Side-chain swaps in a nanobody against a copper chaperone

The target is a copper chaperone from Cytophagales: MSQIEIFKTNVNNNSAAQKAVLHLSQDLPDYEFNFDLDDCDNVLRVMGSSINIERISRSMNQLGYECEVIS

The starting binder is a nanobody, numbered sequentially along its chain: QVQLQESGGGLVQAGGSLRLSCAASGNIFGNSVMGWYRQAPGKEREFVAGIMSNGEILYADSVKGRFTISRDNAKNTVYLQMNSLKPEDTAVYYCAVLVISISRTVTATRYWGQGTQVTVSS

Predicted starting complex, target first:
Amino acid sequence: MSQIEIFKTNVNNNSAAQKAVLHLSQDLPDYEFNFDLDDCDNVLRVMGSSINIERISRSMNQLGYECEVIS
Amino acid sequence: QVQLQESGGGLVQAGGSLRLSCAASGNIFGNSVMGWYRQAPGKEREFVAGIMSNGEILYADSVKGRFTISRDNAKNTVYLQMNSLKPEDTAVYYCAVLVISISRTVTATRYWGQGTQVTVSS
Repeated sequence: MSQIEIFKTNVNNNSAAQKAVLHLSQDLPDYEFNFDLDDCDNVLRVMGSSINIERISRSMNQLGYECEVIS
Repeated sequence: QVQLQESGGGLVQAGGSLRLSCAASGNIFGNSVMGWYRQAPGKEREFVAGIMSNGEILYADSVKGRFTISRDNAKNTVYLQMNSLKPEDTAVYYCAVLVISISRTVTATRYWGQGTQVTVSS
């Protein structure tokens, strides 16, 4: 069963989002990632099975970004 | 839509070598990463190596110095040369392509191959 989790982030431009989805996708190959930077919370949407919130947050923190689940 | 065709897997003695190939069909121009993942029985699929269209390369620590990834952009093909193989390298190896699209959102779409078995006997 596919799930979605939504995170607020401080990723605020396309270049940063591109680097972040690349990193996340390599670290977590079984999830799909989408940034919506028009959203006031700069949301990251993660889709997949058994989504590991802590691992996603840690991966984003390794890049230097804030990432907090809000779904 | 991107389709991937892998080849080169098989059975090899420890210390031996194999070369995997994966040809991509479809539009992967621009911002894409081609690479390899593997999955051993009872384990999660893990990253092995990746190469960007601009030539930047990343390896998992467990394969550094033994595996070499390369890419032929004209043929949309990625290669993984695996040397000094160990029994712990036994897994199904999956070719993967990640395409990053920038529009109103920034989306990463991953395409997977069917996988090719690599078995390393002691």

Every structure and binding outcome here is computed, and none has been measured.

Were the binder to carry Leu58Phe+Thr107Asn+Ala108Asp, how would it fare against the target? Likely worse than the starting design, which stays as the template. In CDR3, Asp108 gains a hydrogen bond to the target's Phe33 backbone but gives up alanine's contact with Val21, and Asn107 only touches target Asn34, where threonine made a hydrogen bond. Phe58 in CDR2 reaches target Leu22 as binder Leu98 leaves it. A charge beside hydrophobic Val21 may be costly, though no swap is isolated.

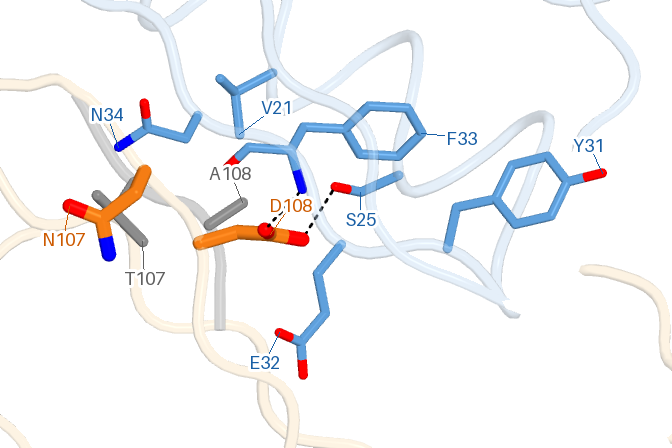
Ala108Asp and Thr107Asn near target Val21, Phe33 and Asn34, with old side chains gray, new ones orange and target residues blue. Throughout, dashed lines are the polar contacts of just the one model drawn; the text follows the consensus of the predictions, so the two can differ.

Does Ile100Tyr reduce the binder's affinity for the target? Yes, it is predicted to. Ile100 in CDR3 rests against Val21 on a target helix, whereas the tyrosine cannot be placed with confidence. Its large, polar-tipped ring may fit poorly there, but no reliable contacts confirm that.

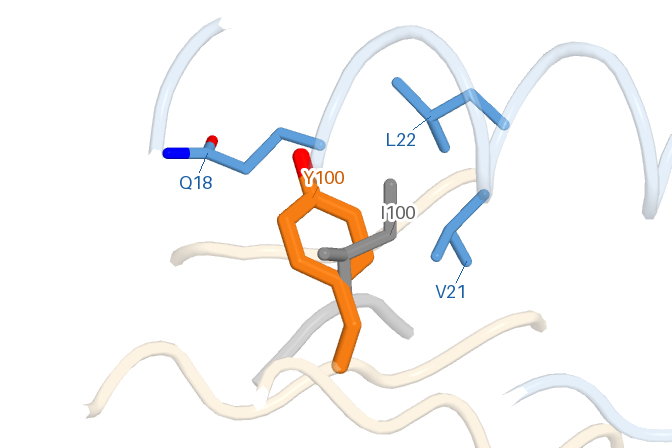
Ile100Tyr beside target Gln18, Val21 and Leu22.

True or false: Ile102Ala+Val106Pro+Ala108Ile makes a weaker binder. True, the mutant is predicted to be weaker. Binder Val106 and Ala108 pair backbone to backbone with Phe35 and Phe33 on a target strand, and these hydrogen bonds vanish as the binder shifts. Proline has no amide hydrogen to donate, which could contribute. Ala102 also loses isoleucine's contact with target Gln18.

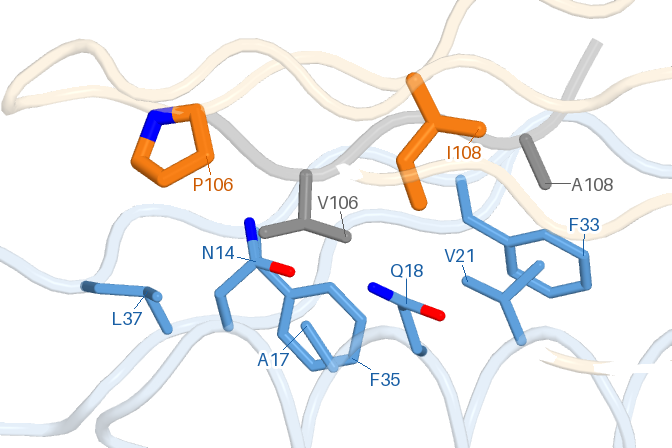
Val106Pro and Ala108Ile with target Val21, Phe33, Phe35 and Leu37.

What does Arg110Asn do to the binder's affinity? It raises predicted affinity greatly, and this mutant becomes the template. The CDR3 arginine lay against target Ser25 and Pro29 and hydrogen-bonded to their backbones. Asparagine keeps only the bond to Pro29, but binder Arg45 gains a salt bridge to target Asp30, and binder Thr107 and Thr109 settle against target Glu32. The shorter side chain plausibly lets its neighbors come closer.

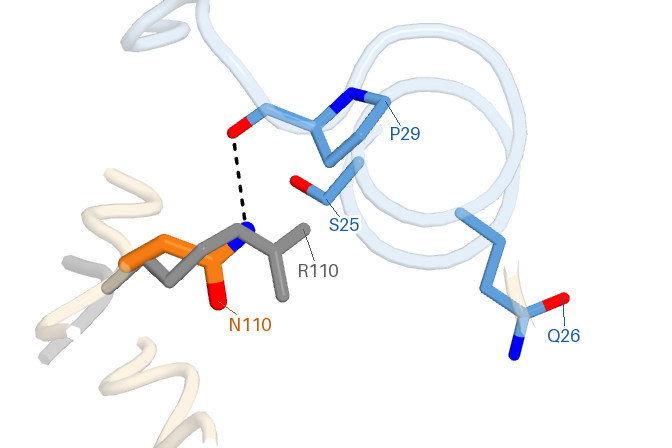
Arg110Asn beside target Ser25, Gln26 and Pro29.

How would Ile102Tyr+Thr105Val+Val106Ile fare relative to this template? Likely far worse. Tyr102 still touches target Gln18, but Val105 lacks the hydroxyl that bonded to target Asn34. Ile106 keeps its backbone pairing while trading target Ala17 and Gln18 for Asn14, and binder Ile100 leaves target Val21. Either the missing bond or the disturbed fit on the helix could be responsible.

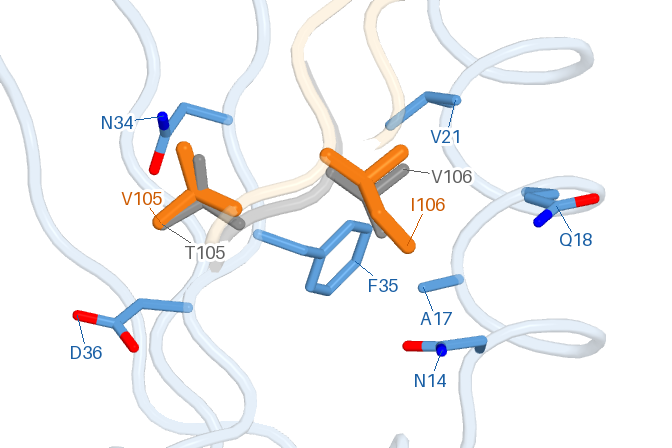
Val106Ile and Thr105Val among target Asn14, Ala17, Gln18 and Asn34.

Does Ile102Gln reduce affinity? Yes, computed affinity falls. Glutamine keeps isoleucine's contact with target Gln18 and even adds a hydrogen bond to it, so the contacts alone do not explain the loss. Perhaps the new bond fails to repay the cost of taking an amide out of water.

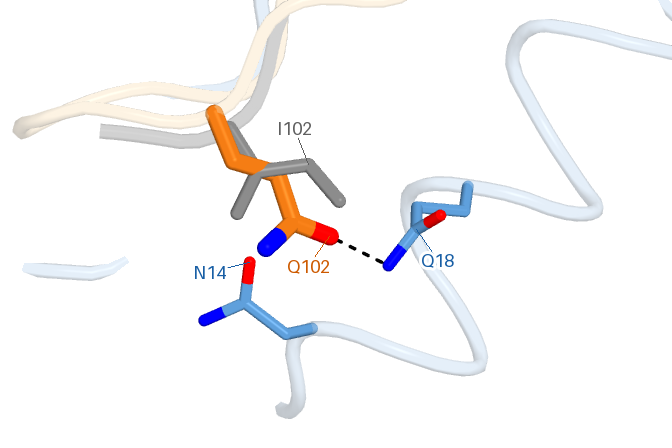
Ile102Gln near target Asn14 and Gln18.

True or false: Leu58Arg+Val106Phe+Asn110Ser weakens binding. True, and the predicted loss is large. Arg58 reaches target Leu22, and Phe106 keeps valine's contacts with target Ala17, Gln18 and Phe35. Ser110, however, drops the bond to the target's Pro29 backbone, while binder Thr107 and Thr109 no longer rest on target Glu32 and binder Ile102 leaves Gln18. This mutant alone cannot apportion the blame.

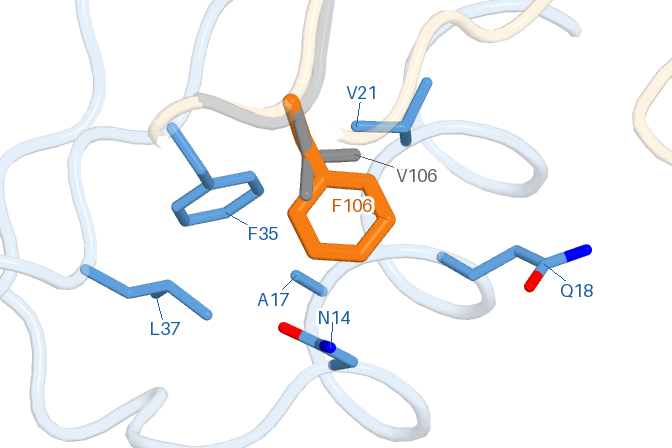
Val106Phe among target Ala17, Gln18, Val21 and Phe35.

What does Ile100Phe+Arg104Lys+Ala108Tyr do to affinity? It lowers it sharply in the prediction. Both new rings touch target Val21, and Lys104 meets target Leu37 and Asp38. But the binder shifts, position 108 loses its backbone pairing with target Phe33, and framework Tyr37 loses its bond to target Ser25. The rings probably crowd a space suited to smaller side chains.

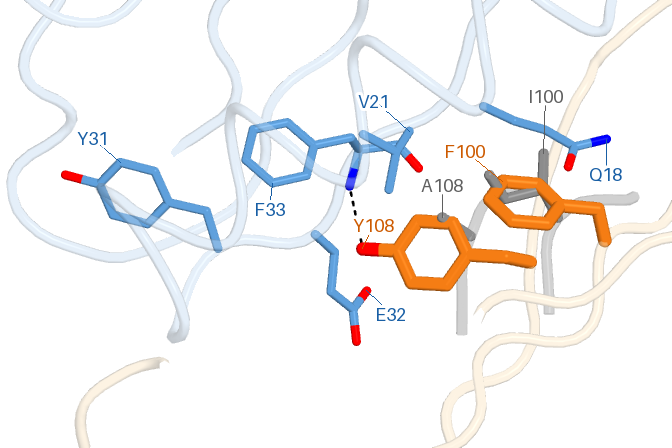
Ala108Tyr and Ile100Phe near target Gln18, Val21 and Phe33, with the old binder laid onto the new pose.

Were the binder to carry Ile100Thr, how would it compare with the template? Likely worse. Threonine branches like isoleucine but is shorter and polar, and it only grazes target Val21. Hydrogen bonds from binder Asn31 to target Gln18 and from binder Thr107 to target Asn34 also disappear, suggesting that a snug hydrophobic fit here steadies other contacts.

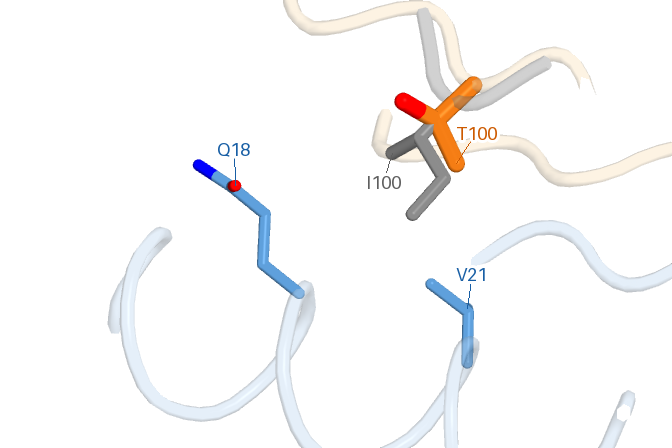
Ile100Thr beside target Gln18 and Val21.

Does Thr109Ser reduce affinity? No, predicted affinity stays about the same, and the template keeps threonine. Serine at this CDR3 position still lies against target Glu32 but no longer hydrogen-bonds to it, so that bond appears to be worth little.

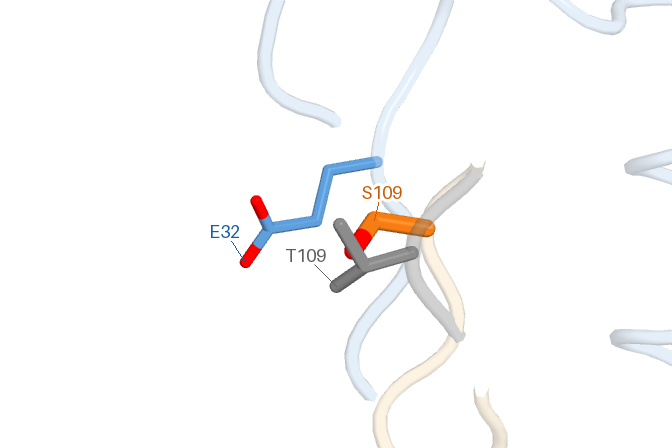
Thr109Ser beside target Glu32.

True or false: Asn110Ser on its own makes a weaker binder. True, it is expected to be much weaker. The bond to the target's Pro29 backbone goes, as do the salt bridge from binder Arg45 to target Asp30 and the packing of binder Thr107 and Thr109 against target Glu32. Serine seems too short and arginine too bulky, while asparagine reaches the backbone and leaves its neighbors room.

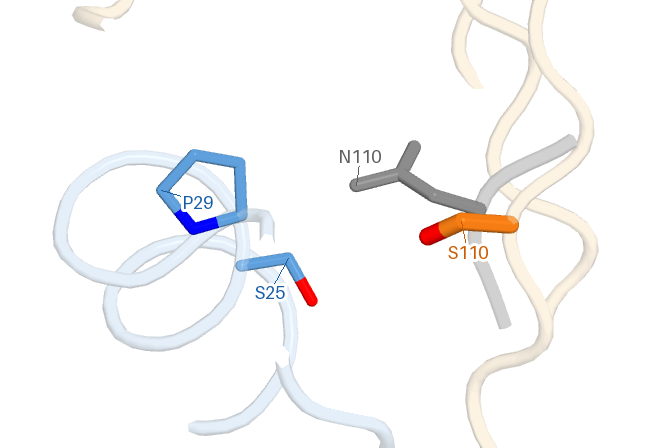
Asn110Ser near target Ser25 and Pro29.

What does Thr109Lys do to affinity? It raises modelled affinity, and Lys109 joins the template. Like serine, lysine stays against target Glu32 without threonine's hydrogen bond. Its positive charge may suit that acidic neighbor, although no salt bridge appears in the structure.

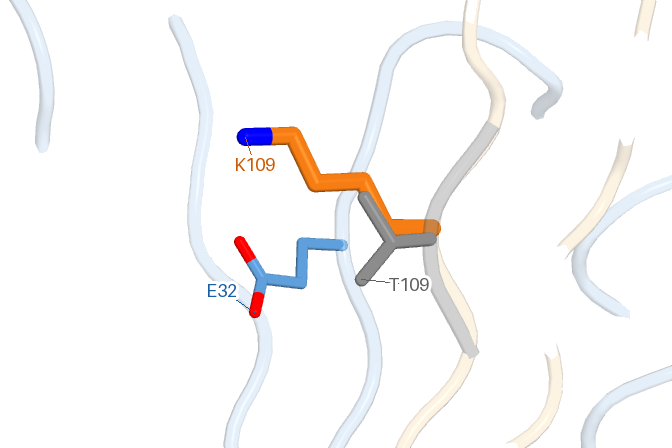
Thr109Lys beside target Glu32.

How would a binder carrying Thr105Ser fare? Likely on par with the template, which stays unchanged. Serine gives up threonine's packing along target Asn34, Phe35 and Asp36 but keeps the hydrogen bond to Asn34. At this CDR3 position, the hydroxyl seems to matter more than the methyl group.

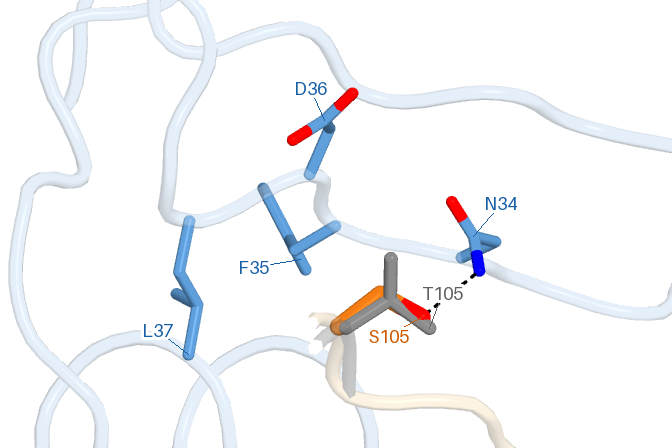
Thr105Ser along target Asn34, Phe35 and Asp36.

Does Leu58Ile+Thr105Ile+Lys109Val reduce affinity? Yes, the prediction is a drop. Ile105 has no hydroxyl for target Asn34, Val109 loses contact with target Glu32, and Ile58 only brushes target Leu22. The binder also shifts, breaking the salt bridge from its Glu44 to target Arg55. Putting hydrocarbon opposite polar strand residues is a plausible cause, though the effects cannot be separated.

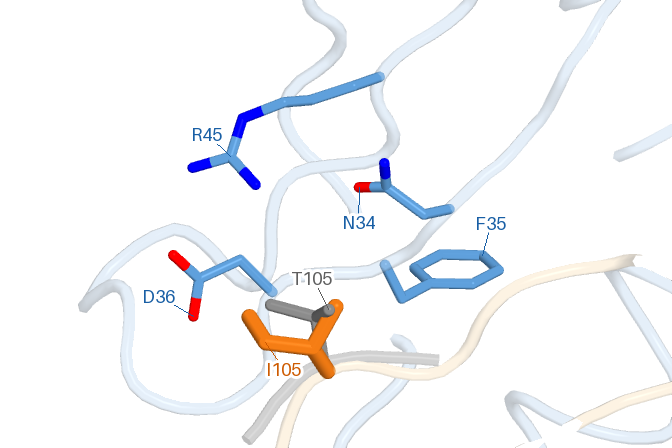
Thr105Ile near target Asn34, Phe35 and Asp36.

True or false: Arg104Ser weakens binding. False, predicted binding hardly moves, and the template keeps arginine. This CDR3 residue makes only glancing contact with target Asp38, and serine similarly skims Asp36 and Asp38. An opposite charge nearby need not mean an important interaction.

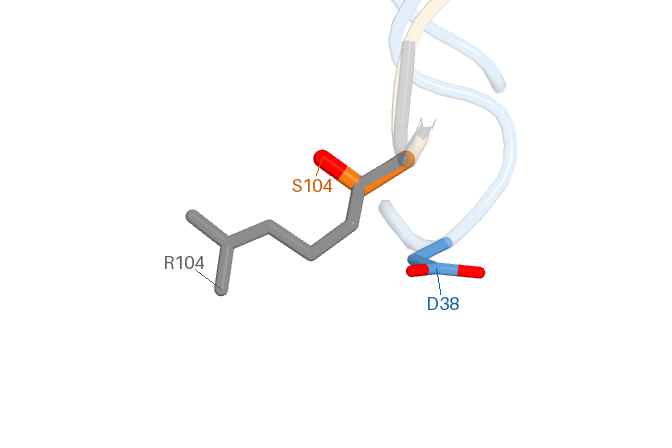
Arg104Ser near target Asp38.

What does Ile100Leu do to affinity? It lowers predicted affinity. Leucine has the same size but branches farther out, and it meets target Leu22 in place of Val21. Binder Thr105 loses its hold on target Asn34 and Phe35, and a new salt bridge from binder Arg104 to target Asp38 does not rescue the mutant. Shape appears to count here as well as hydrophobicity.

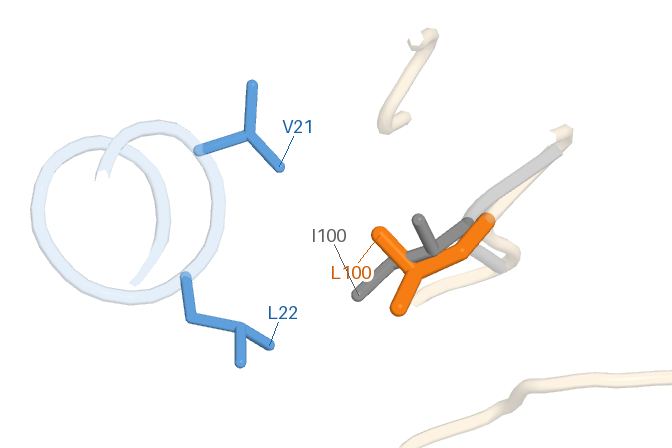
Ile100Leu beside target Val21 and Leu22.

Were the binder to carry Ile57Leu+Ser103Gly+Thr105Ser, how would it fare? Likely better, and all three swaps enter the template. Position 57 in CDR2 has no lasting target contact before or after, Gly103 just reaches target Asn14, and Ser105 keeps the bond to target Asn34. Binder Leu58 now leans on target Leu22. Since Thr105Ser alone was neutral, the gain probably involves the other swaps, perhaps through loop shape, but the contacts do not settle it.

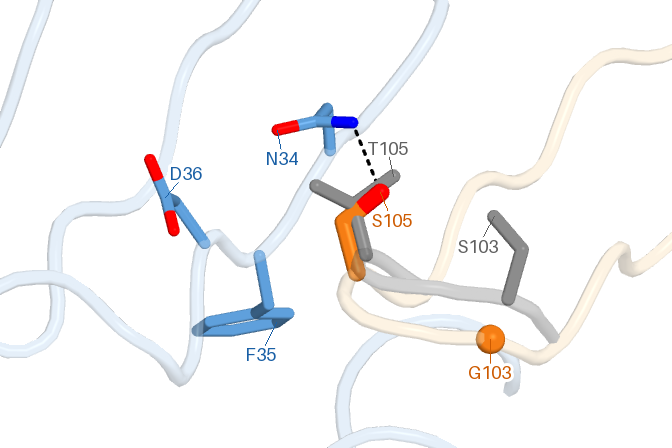
Thr105Ser and Ser103Gly with target Asn34, Phe35 and Asp36.

Does Val106Ala+Ala108Pro+Asn110His reduce affinity? Yes, computed affinity falls steeply. The binder adopts a different pose, in which positions 106 and 108 lose both the target helix around Val21 and their backbone pairing with target Phe35 and Phe33. His110 meets target Glu32 and Phe33 instead of Pro29. Proline again accompanies broken strand pairing, though again alongside other swaps.

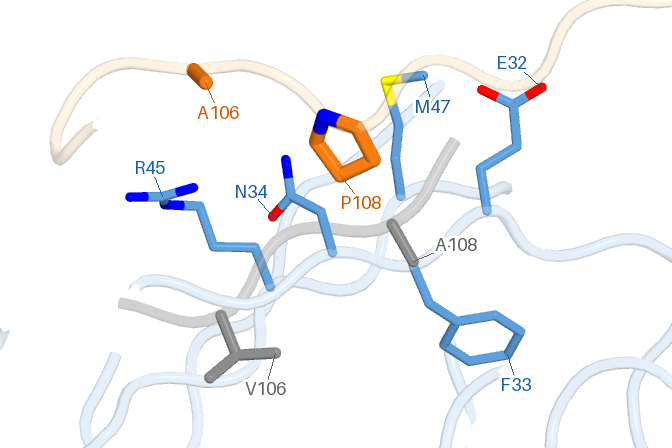
Ala108Pro and Val106Ala near target Glu32, Phe33, Asn34, Arg45 and Met47, with the old binder laid onto the new pose.

The best design overall carries Ile57Leu+Ser103Gly+Thr105Ser+Thr109Lys+Arg110Asn. Its interface is modelled with confidence, and it is predicted to bind far better than the starting design. Its sequence is: QVQLQESGGGLVQAGGSLRLSCAASGNIFGNSVMGWYRQAPGKEREFVAGIMSNGELLYADSVKGRFTISRDNAKNTVYLQMNSLKPEDTAVYYCAVLVISIGRSVTAKNYWGQGTQVTVSS

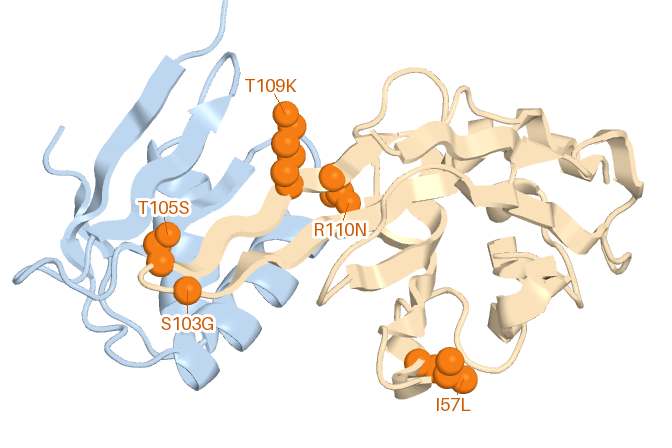
The final complex, with the target pale blue, the binder pale orange and side chains that differ from the start as orange spheres.

So what does this target want from a binder? The predictions favor a CDR3 that pairs with the target's strand while fitting compact hydrophobic side chains against its helix. Binder Val106 and Ala108 do both jobs, bonding to the backbones of target Phe35 and Phe33 and touching Val21. Isoleucine is the best residue tried at binder position 100, against target Val21, and at 102, against target Gln18.

On the polar side, they favor serine or threonine at binder 105 and threonine at 107 for target Asn34, lysine at 109 beside target Glu32, and above all asparagine at 110 for the target's Pro29 backbone. Around this core, binder Met52 and Leu58 cover target Leu22, binder Tyr37 and Trp112 meet target Pro29, and binder Glu44 and Arg45 form salt bridges with target Arg55 and Asp30. Binder Arg104 bridges to target Asp38 in the final model, although serine served equally well on an earlier template.

The predictions disfavor serine or arginine at binder 110, and even a conservative swap at 100. Mutants with proline or larger side chains at 106 or 108, or without a hydroxyl at 105, also fare worse, though those swaps come only in combinations. An added hydrogen bond or salt bridge is best judged by what happens to the rest of the interface.